# Reading a minibinder's interface with serine acetyltransferase

The starting design is a 74-residue helical minibinder that lays its first two helices against a largely hydrophobic surface of its target, serine acetyltransferase.

Starting binder: SLAEEYEEADRLAISIFFEVLGNAKNGAEFFFYLGLSIFFIEEVIEANEEEPLTPKDIRERAEKFREKARALAQ

Target: MFKTIRHDINWILENDPAARNGFEVILLYPCIHALIMHRIAHGLYKINLKFIARLLSQISRFFTGIEIHPGAQIGKGFFIDHAMGVVIGETAVIGNDVIMYHGVTLGGTGKETGKRHPTIGNNVIIGAGAKVLGNISIGDGVKIGANSVVLKDVPPYCTAVGVPAKIVKVRKED

A model of the two together, with the target as the first chain:
């Protein structure tokens, strides 16, 4: 756990010009508070203590404004800027070094059971207010425009925008 | 059923979590018992990764933690 949180802190320091040092991030950034609580809740979830896992997740939501279901799988280097109103569903999978903004939803589209939330690759940026919905895959290096509604897979290194989202740019992997 | 056994272990863990925090007489003690609870949870998670814990294993570990916390509260 501590190596992952250290990576998360460093990722924030690298990507938020307003962040001054690790002490400031630990104390003042709701994203780090939510991530710490989520990794604990996720551990409890994996050992089938699902009610206490959900309880901790809801306590975290109350204090941070960020709702991460304890079932969600989140890699290292996860940064949610401003963070209020983010919702991440039970079967969401998020890779490494991902940046989100406030108001993003990784959600389902109906009454499905099982895997029903998005899979997000590595080095993805998801703009404020975007809704990424359903059991879809968002490839590595994807950028999703603010307030977009993404209902279909997005290939790696693409930029998707709009309601419904459409691919507007294809980039090369750096 | 196995699902019911996990639900029972879950309820016991919740009860113990709140009991341990309830030992606190002030804010400093609250953070002490909170830290103790988090450390215990991480030990359980780590143990389960090495060899999967049964619901009985989880309950036994939680009860030992409760007794340890009670001893510290004296």
């Amino acid at each position: 756990m501590f190596k992952t949180i250290r990576h998360d802190i460093n990722w924030i320091l690298e990507n938020d010009p307003a962040a001054r040092n690790g002490f400031e991030v630990i104390l003042l950034y709701p994203c780090i508070h939510a991530l710490i609580m989520h990794r604990i809740a996720h551990g409890l979830y994996k050992i089938n203590l699902k009610f206490i896992a959900r309880l901790l997740s809801q306590i975290s939501r109350f204090f941070t404004g960020i709702e991460i279901h304890p079932g969600a799988q989140i890699g290292k280097g996860f940064f949610i800027d401003h963070a209020m109103g983010v919702v991440i569903g039970e079967t969401a999978v998020i890779g490494n070094d991902v940046i989100m903004y406030h108001g993003v939803t990784l959600g389902g589209t109906g009454k499905e059971t099982g895997k029903r939330h998005p899979t997000i690759g590595n080095n993805v940026i998801i703009g404020a207010g975007a809704k990424v919905l359903g059991n879809i895959s968002i490839g590595d290096g994807v950028k999703i425009g603010a307030n977009s509604v993404v209902l279909k897979d997005v290939p790696p290194y693409c930029t998707a925008v709009g309601v419904p989202a459409k691919i507007v740019k294809v980039r090369k992997e750096d | 059923s196995l699902a019911e056994e996990y639900e029972e272990a879950d309820r016991l863990a919740i009860s113990i979590f709140f009991e341990v925090l309830g030992n606190a007489k002030n804010g400093a003690e609250f953070f002490f018992y909170l830290g103790l609870s988090i450390f215990f949870i991480e030990e359980v998670i780590e143990a389960n990764e090495e060899e999967p814990l049964t619901p009985k294993d989880i309950r036994e570990r939680a009860e030992k933690f409760r007794e340890k916390a009670r001893a510290l509260a004296q």

Binder helix 1 meets the target's loop at Asn48 and Leu49 and the helix that follows it. Helix 2 lies across target Met1, Ile40, Gly43, Leu44 and Ile47, while Ile58 of helix 3 reaches target Leu49.

All structures and effects here are computed, not measured, and rest on a model's assessment of the predicted interface. Each design is made from the best one so far, called the reference, and compared with it.

## The target's loop and amino terminus

Problem. Binder Asp10 rests against target Leu49 and Phe51 and hydrogen-bonds to the backbone of Lys50, Phe51 and Ile52. If the D10E variant were made, would it be expected to lose grip on the target?

Solution. Yes, its predicted grip loosens, and the starting design remains the reference. Glu10 keeps the hydrogen bonds and also leans on target Ile52, but the binder loses contacts elsewhere, including those of Phe17 with target Leu56 and Phe18 with target Leu55. Accommodating the extra methylene probably nudges helix 1 out of position.

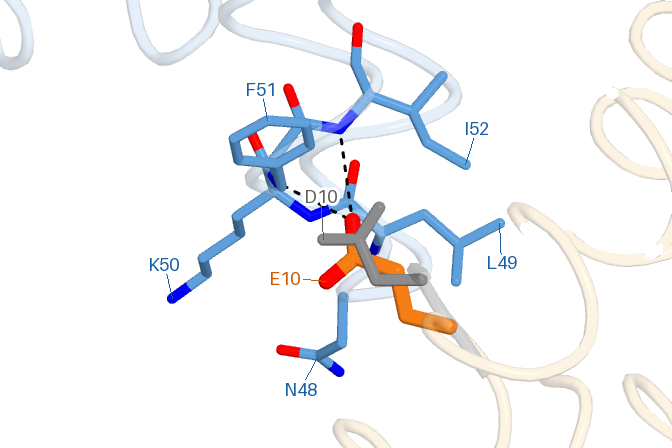
D10E beside target Asn48 through Ile52, with the old side chain in gray, the new one in orange and target residues in blue. These views use one predicted model apiece and draw its polar contacts as dashes; the text goes by what most predictions agree on, which may be fewer bonds.

Problem. Binder Glu42, on helix 2, touches target Met1. Classify the predicted effect of E42A on affinity: enhancing, neutral or detrimental?

Solution. Strongly enhancing in the model, so E42A enters the reference. Ala42 sits against target Ile40, and binder Tyr6, Phe31 and Ile38 gain contacts with target Ile47, Phe63 and Met37, respectively, although binder Asn48 eases away from Ile47. Removing a long, charged side chain from a nonpolar patch likely lets the whole helix settle better.

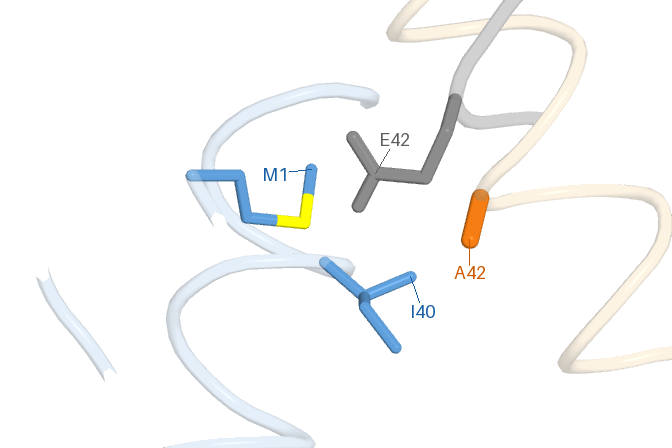
E42A with target Met1 and Ile40.

## Along the paired helices

Problem. Binder Ala13, on helix 1, only grazes target Ile52. Is any binding penalty expected from A13L?

Solution. Yes, a penalty is predicted, and Ala13 stays. Leu13 reaches target Leu49 and Ile52, but binder Phe17 loses target Leu55 and Leu56, and binder Tyr6 loses Ile47. The larger side chain may act as a wedge, gaining contact at its neighbours' expense.

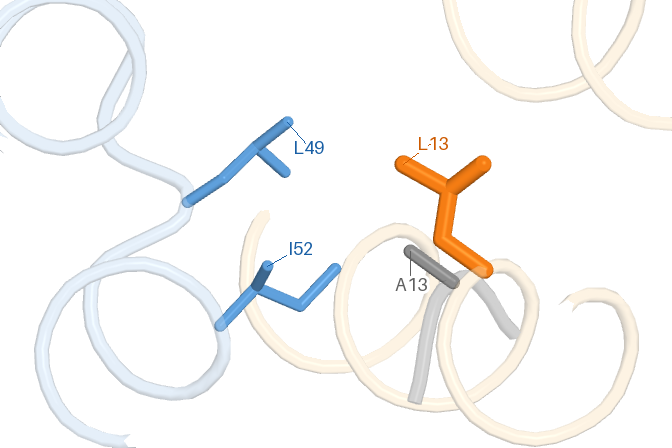
A13L with target Leu49 and Ile52.

Problem. Binder Leu34, on helix 2, brushes target Phe63. How might L34I affect the binder's recognition of the target?

Solution. Predicted recognition suffers greatly, and the reference holds. Ile34 has no lasting target contact, and binder Tyr6 and Phe17 lose the same contacts as with A13L. Isoleucine branches right beside the backbone, which may disturb how the binder's helices fit together.

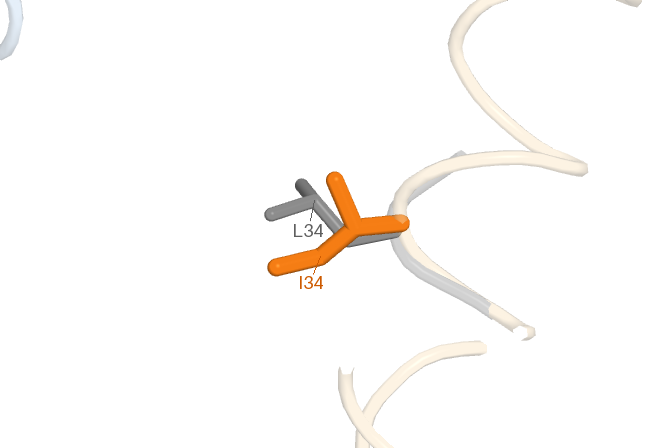
L34I, with the old binder laid onto the new pose and no target residue near enough to draw.

Problem. Binder Asn48, on helix 2, now makes only glancing contact with target Ile47. Would N48W make the binder better?

Solution. Probably not; it looks far worse in the prediction and is set aside. The model cannot place this variant on the target with confidence, so there are no contacts to interpret. The bulky indole may simply not fit.

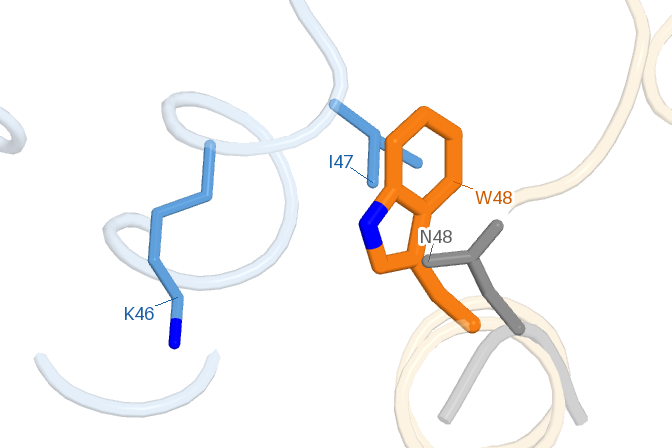
N48W laid onto the earlier design's pose, near target Lys46 and Ile47.

Problem. Binder Ala13 skims target Ile52, and binder Ile38, on helix 2, meets target Met37. Would an A13I/I38V variant be expected to lose grip?

Solution. Yes, its modelled grip loosens, and neither substitution is kept. Ile13 contacts target Ile52, Val38 has no stable partner, and binder Phe17 again leaves target Leu55 and Leu56. The resemblance to A13L suggests crowding at position 13, but the shorter reach at 38 could also matter.

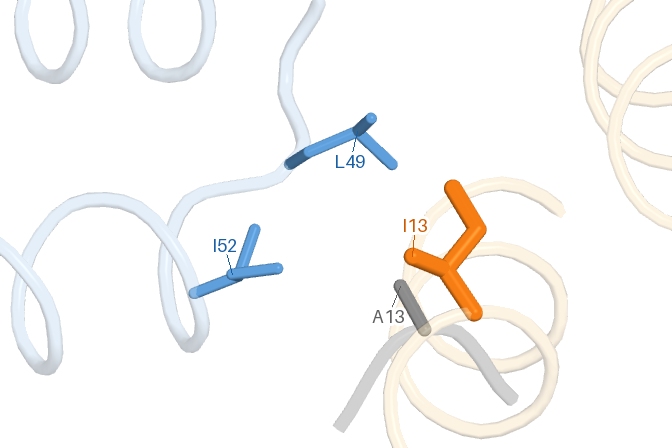
A13I with target Leu49 and Ile52.

## The patch around target Leu44

Problem. Binder Ile41, on helix 2, lies among target Ile40, Leu44 and Leu56. Is I41F enhancing, neutral or detrimental for computed affinity?

Solution. Enhancing, by prediction, and I41F joins E42A in the reference. Phe41 keeps target Leu44 and Leu56 and trades Ile40 for Ile52. Its broad, nonpolar ring plausibly fills the space between these aliphatic side chains more completely.

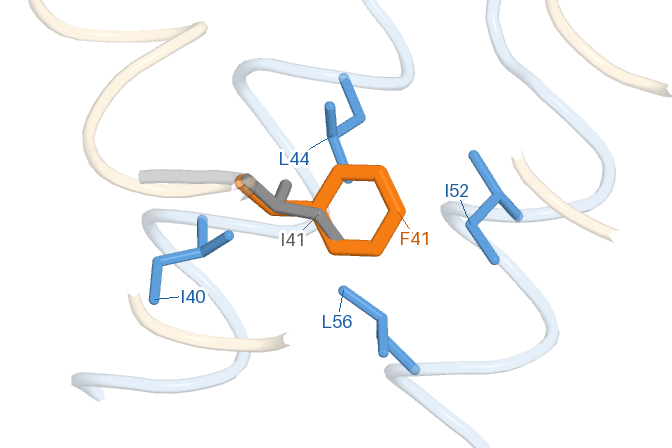
I41F with target Ile40, Leu44, Ile52 and Leu56.

Problem. Binder Ile14, on helix 1, touches target Phe51 and Ile52, while binder Ile45, on helix 2, covers target Met1, Gly43 and Leu44. Any predicted binding penalty from I14T/I45V?

Solution. None; the model gives a bonus, and both substitutions are carried forward. Thr14 retains only target Phe51, while Val45 keeps the old partners and adds Ile40. Smaller side chains may let the helices sit closer, though the benefit cannot be assigned to either alone.

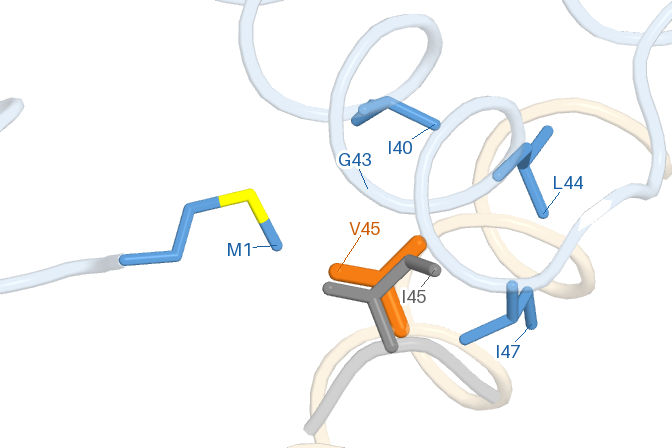
I45V with target Met1, Ile40, Gly43, Leu44 and Ile47.

## The edges of helix 1

Problem. Binder Ala9 lies just within reach of target Leu49. What might A9W do to recognition of the target?

Solution. Recognition is predicted to suffer, so Ala9 stays. Trp9 presses against target Leu49, but binder Ile58 loses that same residue and binder Asn48 loses target Ile47. The indole seems to displace existing packing.

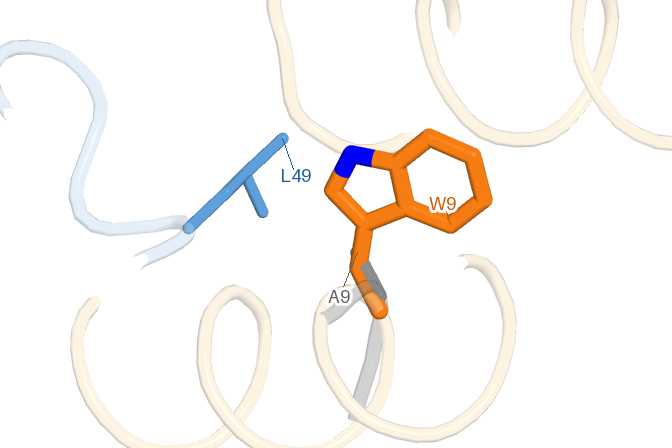
A9W with target Leu49.

Problem. Binder Arg11 has no persistent contact with the target. Would R11K improve the binder?

Solution. Probably not; predicted binding looks unchanged, and the reference stands. Lys11 finds no steady partner either. Exchanging one positive side chain for another away from the contact surface presumably alters little.

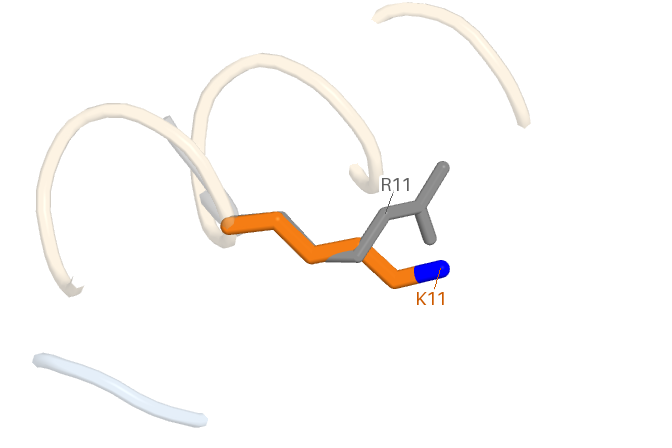
R11K, with no target residue near enough to draw.

## Helix 2 and the target's amino terminus

Problem. Binder Phe41 nestles among target Leu44, Ile52 and Leu56, and binder Ala42 touches target Ile40. If F41Y/A42K were made, would its predicted grip weaken?

Solution. Yes, the computed grip loosens, and the pair is dropped. Tyr41 keeps the same partners, while Lys42 touches target Phe2 as well as Ile40. A hydroxyl or a charge among nonpolar groups can cost favourable interactions with water, so either substitution could be responsible.

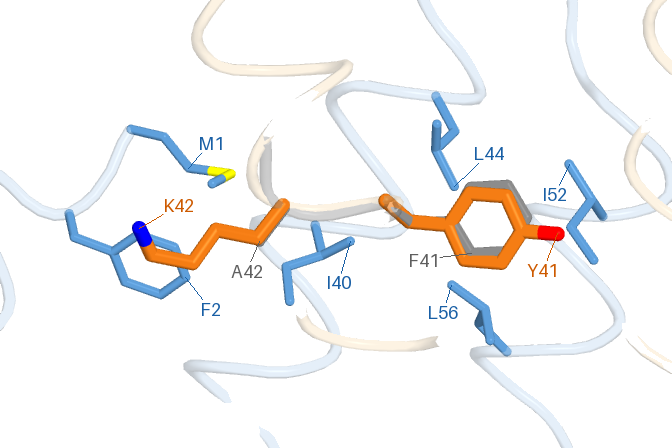
F41Y/A42K with target Met1, Phe2, Ile40, Leu44, Ile52 and Leu56.

Problem. Binder Glu49 scarcely reaches target Met1. Classify the expected effect of E49A on affinity: enhancing, neutral or detrimental?

Solution. Neutral in the model, so the reference keeps Glu49. Ala49 makes no sustained target contact. The same exchange helps greatly at position 42, but position 49 is probably too peripheral for it to matter.

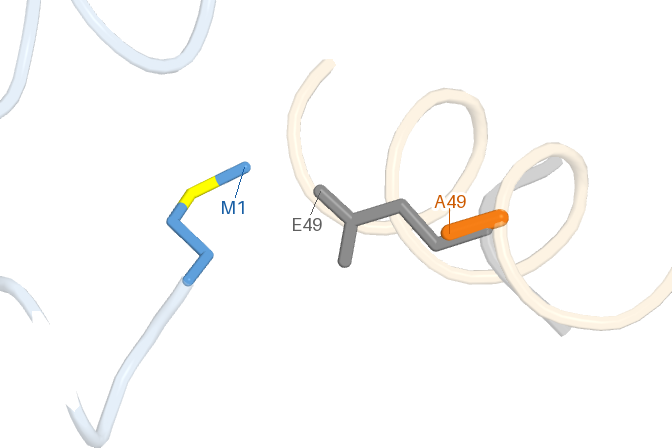
E49A with target Met1.

Problem. Binder Glu46 lies against target Met1 and Phe2. Does E46Y carry a predicted binding penalty?

Solution. Yes, the model shows a penalty, and Glu46 stays. Tyr46 keeps target Met1 and hydrogen-bonds to the backbone of Arg39, but gives up Phe2. Binder Val45 also loses target Met1, and binder Asn48 loses Ile47. The new hydrogen bond apparently does not repay the lost packing.

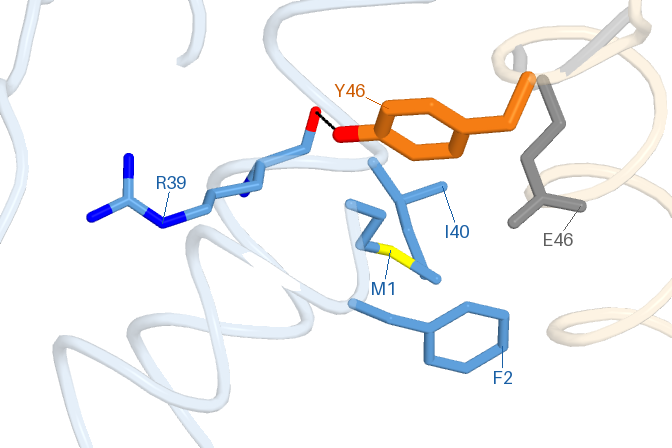
E46Y with target Met1, Phe2, Arg39 and Ile40.

## The target helix from Lys50 to Phe63

Problem. Binder Asp10 still touches target Leu49 and Phe51 and hydrogen-bonds to the backbone from Lys50 to Ile52. How would D10F be expected to affect recognition?

Solution. Modelled recognition suffers badly, and Asp10 is retained. Phe10 lies against target Ile47, Asn48 and Leu49, with the hydrogen bonds gone and contacts along helix 1 rearranged. The first turn of a helix exposes backbone NH groups, which a carboxylate can cap. Together with D10E, this suggests that both aspartate's chemistry and its length suit the site.

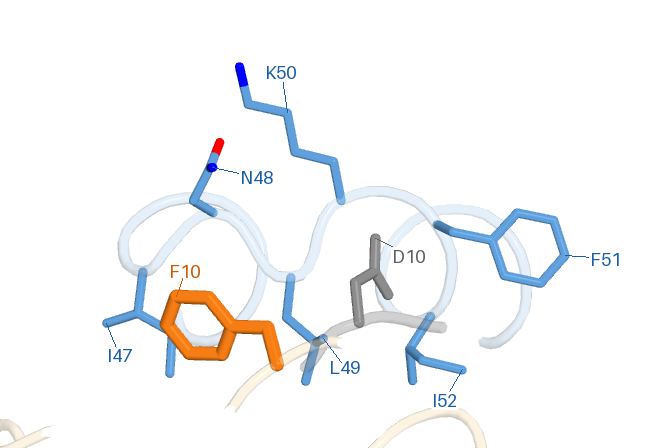
D10F with target Ile47 through Ile52.

Problem. Binder Phe41 contacts target Leu44, Ile52 and Leu56, and binder Val45 contacts target Met1, Ile40, Gly43 and Leu44. Would F41I/V45S make the binder better?

Solution. Probably not; it is predicted to be far worse, leaving the reference unchanged. Ile41 has the same partners as the ring it replaces, while Ser45 loses target Met1. The earlier I41F result suggests that giving up the ring explains part of the drop. A small, polar serine on a nonpolar surface may add to it, but V45S is not tested alone.

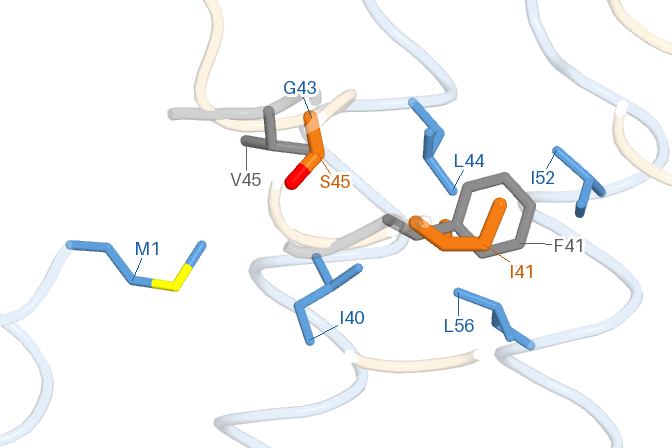
F41I/V45S with target Met1, Ile40, Gly43, Leu44, Ile52 and Leu56.

Problem. Binder Leu34 still lightly touches target Phe63. Would an L34M variant be expected to lose grip?

Solution. No, its predicted grip stays about the same, and the reference keeps Leu34. Met34 reaches target Ile59 without evident benefit. Like leucine, methionine is unbranched at the beta carbon, which may explain why it is tolerated where isoleucine is not.

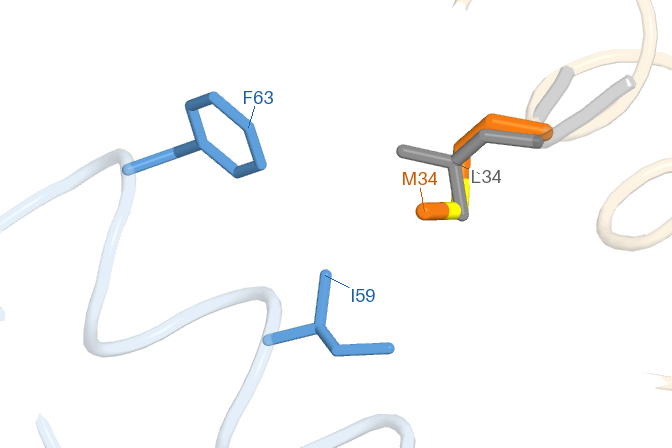
L34M with target Ile59 and Phe63.

## The interface as a whole

The best design carries I14T/I41F/E42A/I45V. It is predicted to bind far better than the start, and its interface is modelled with confidence.

Best design: SLAEEYEEADRLATSIFFEVLGNAKNGAEFFFYLGLSIFFFAEVVEANEEEPLTPKDIRERAEKFREKARALAQ

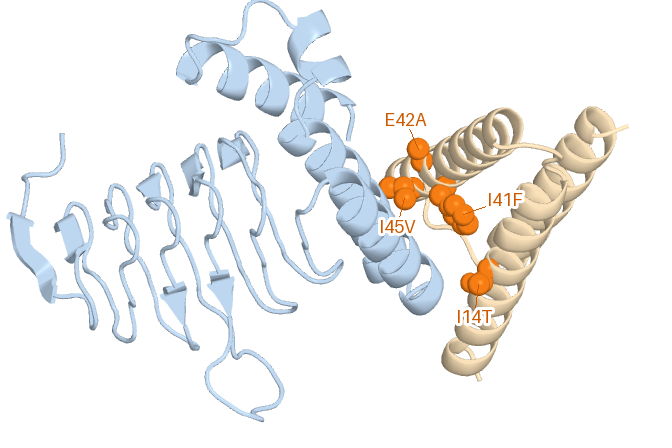
The final complex, with the target in pale blue, the binder in pale orange and the side chains that differ from the start as orange spheres.

The predictions favor a hydrophobic face with a precisely placed polar anchor. That anchor is binder Asp10, bonded to the target backbone from Lys50 to Ile52. Along helix 1, Tyr6 meets target Ile47 and Asn48, Thr14 meets Phe51, and Phe17 and Phe18 cover the surface around Leu55.

On helix 2, they favor phenylalanine at 41 among target Leu44, Ile52 and Leu56, and a small alanine at 42 against target Ile40. A compact valine at 45 does well in combination with Thr14. Binder Phe31, Ile38, Glu46, Asn48 and Ile58 complete the footprint, while positions 11 and 49 tolerate the substitutions tried.

The predictions disfavor extra bulk at binder positions 9, 13, 46 and 48, beta branching at 34, and lengthening or removing the acid at 10. Polar or charged groups at 41, 42 and 45 also look risky, though much of that evidence comes from paired substitutions. On this surface, a larger side chain often gains a contact while its neighbours lose theirs, so each substitution is best judged across the whole interface.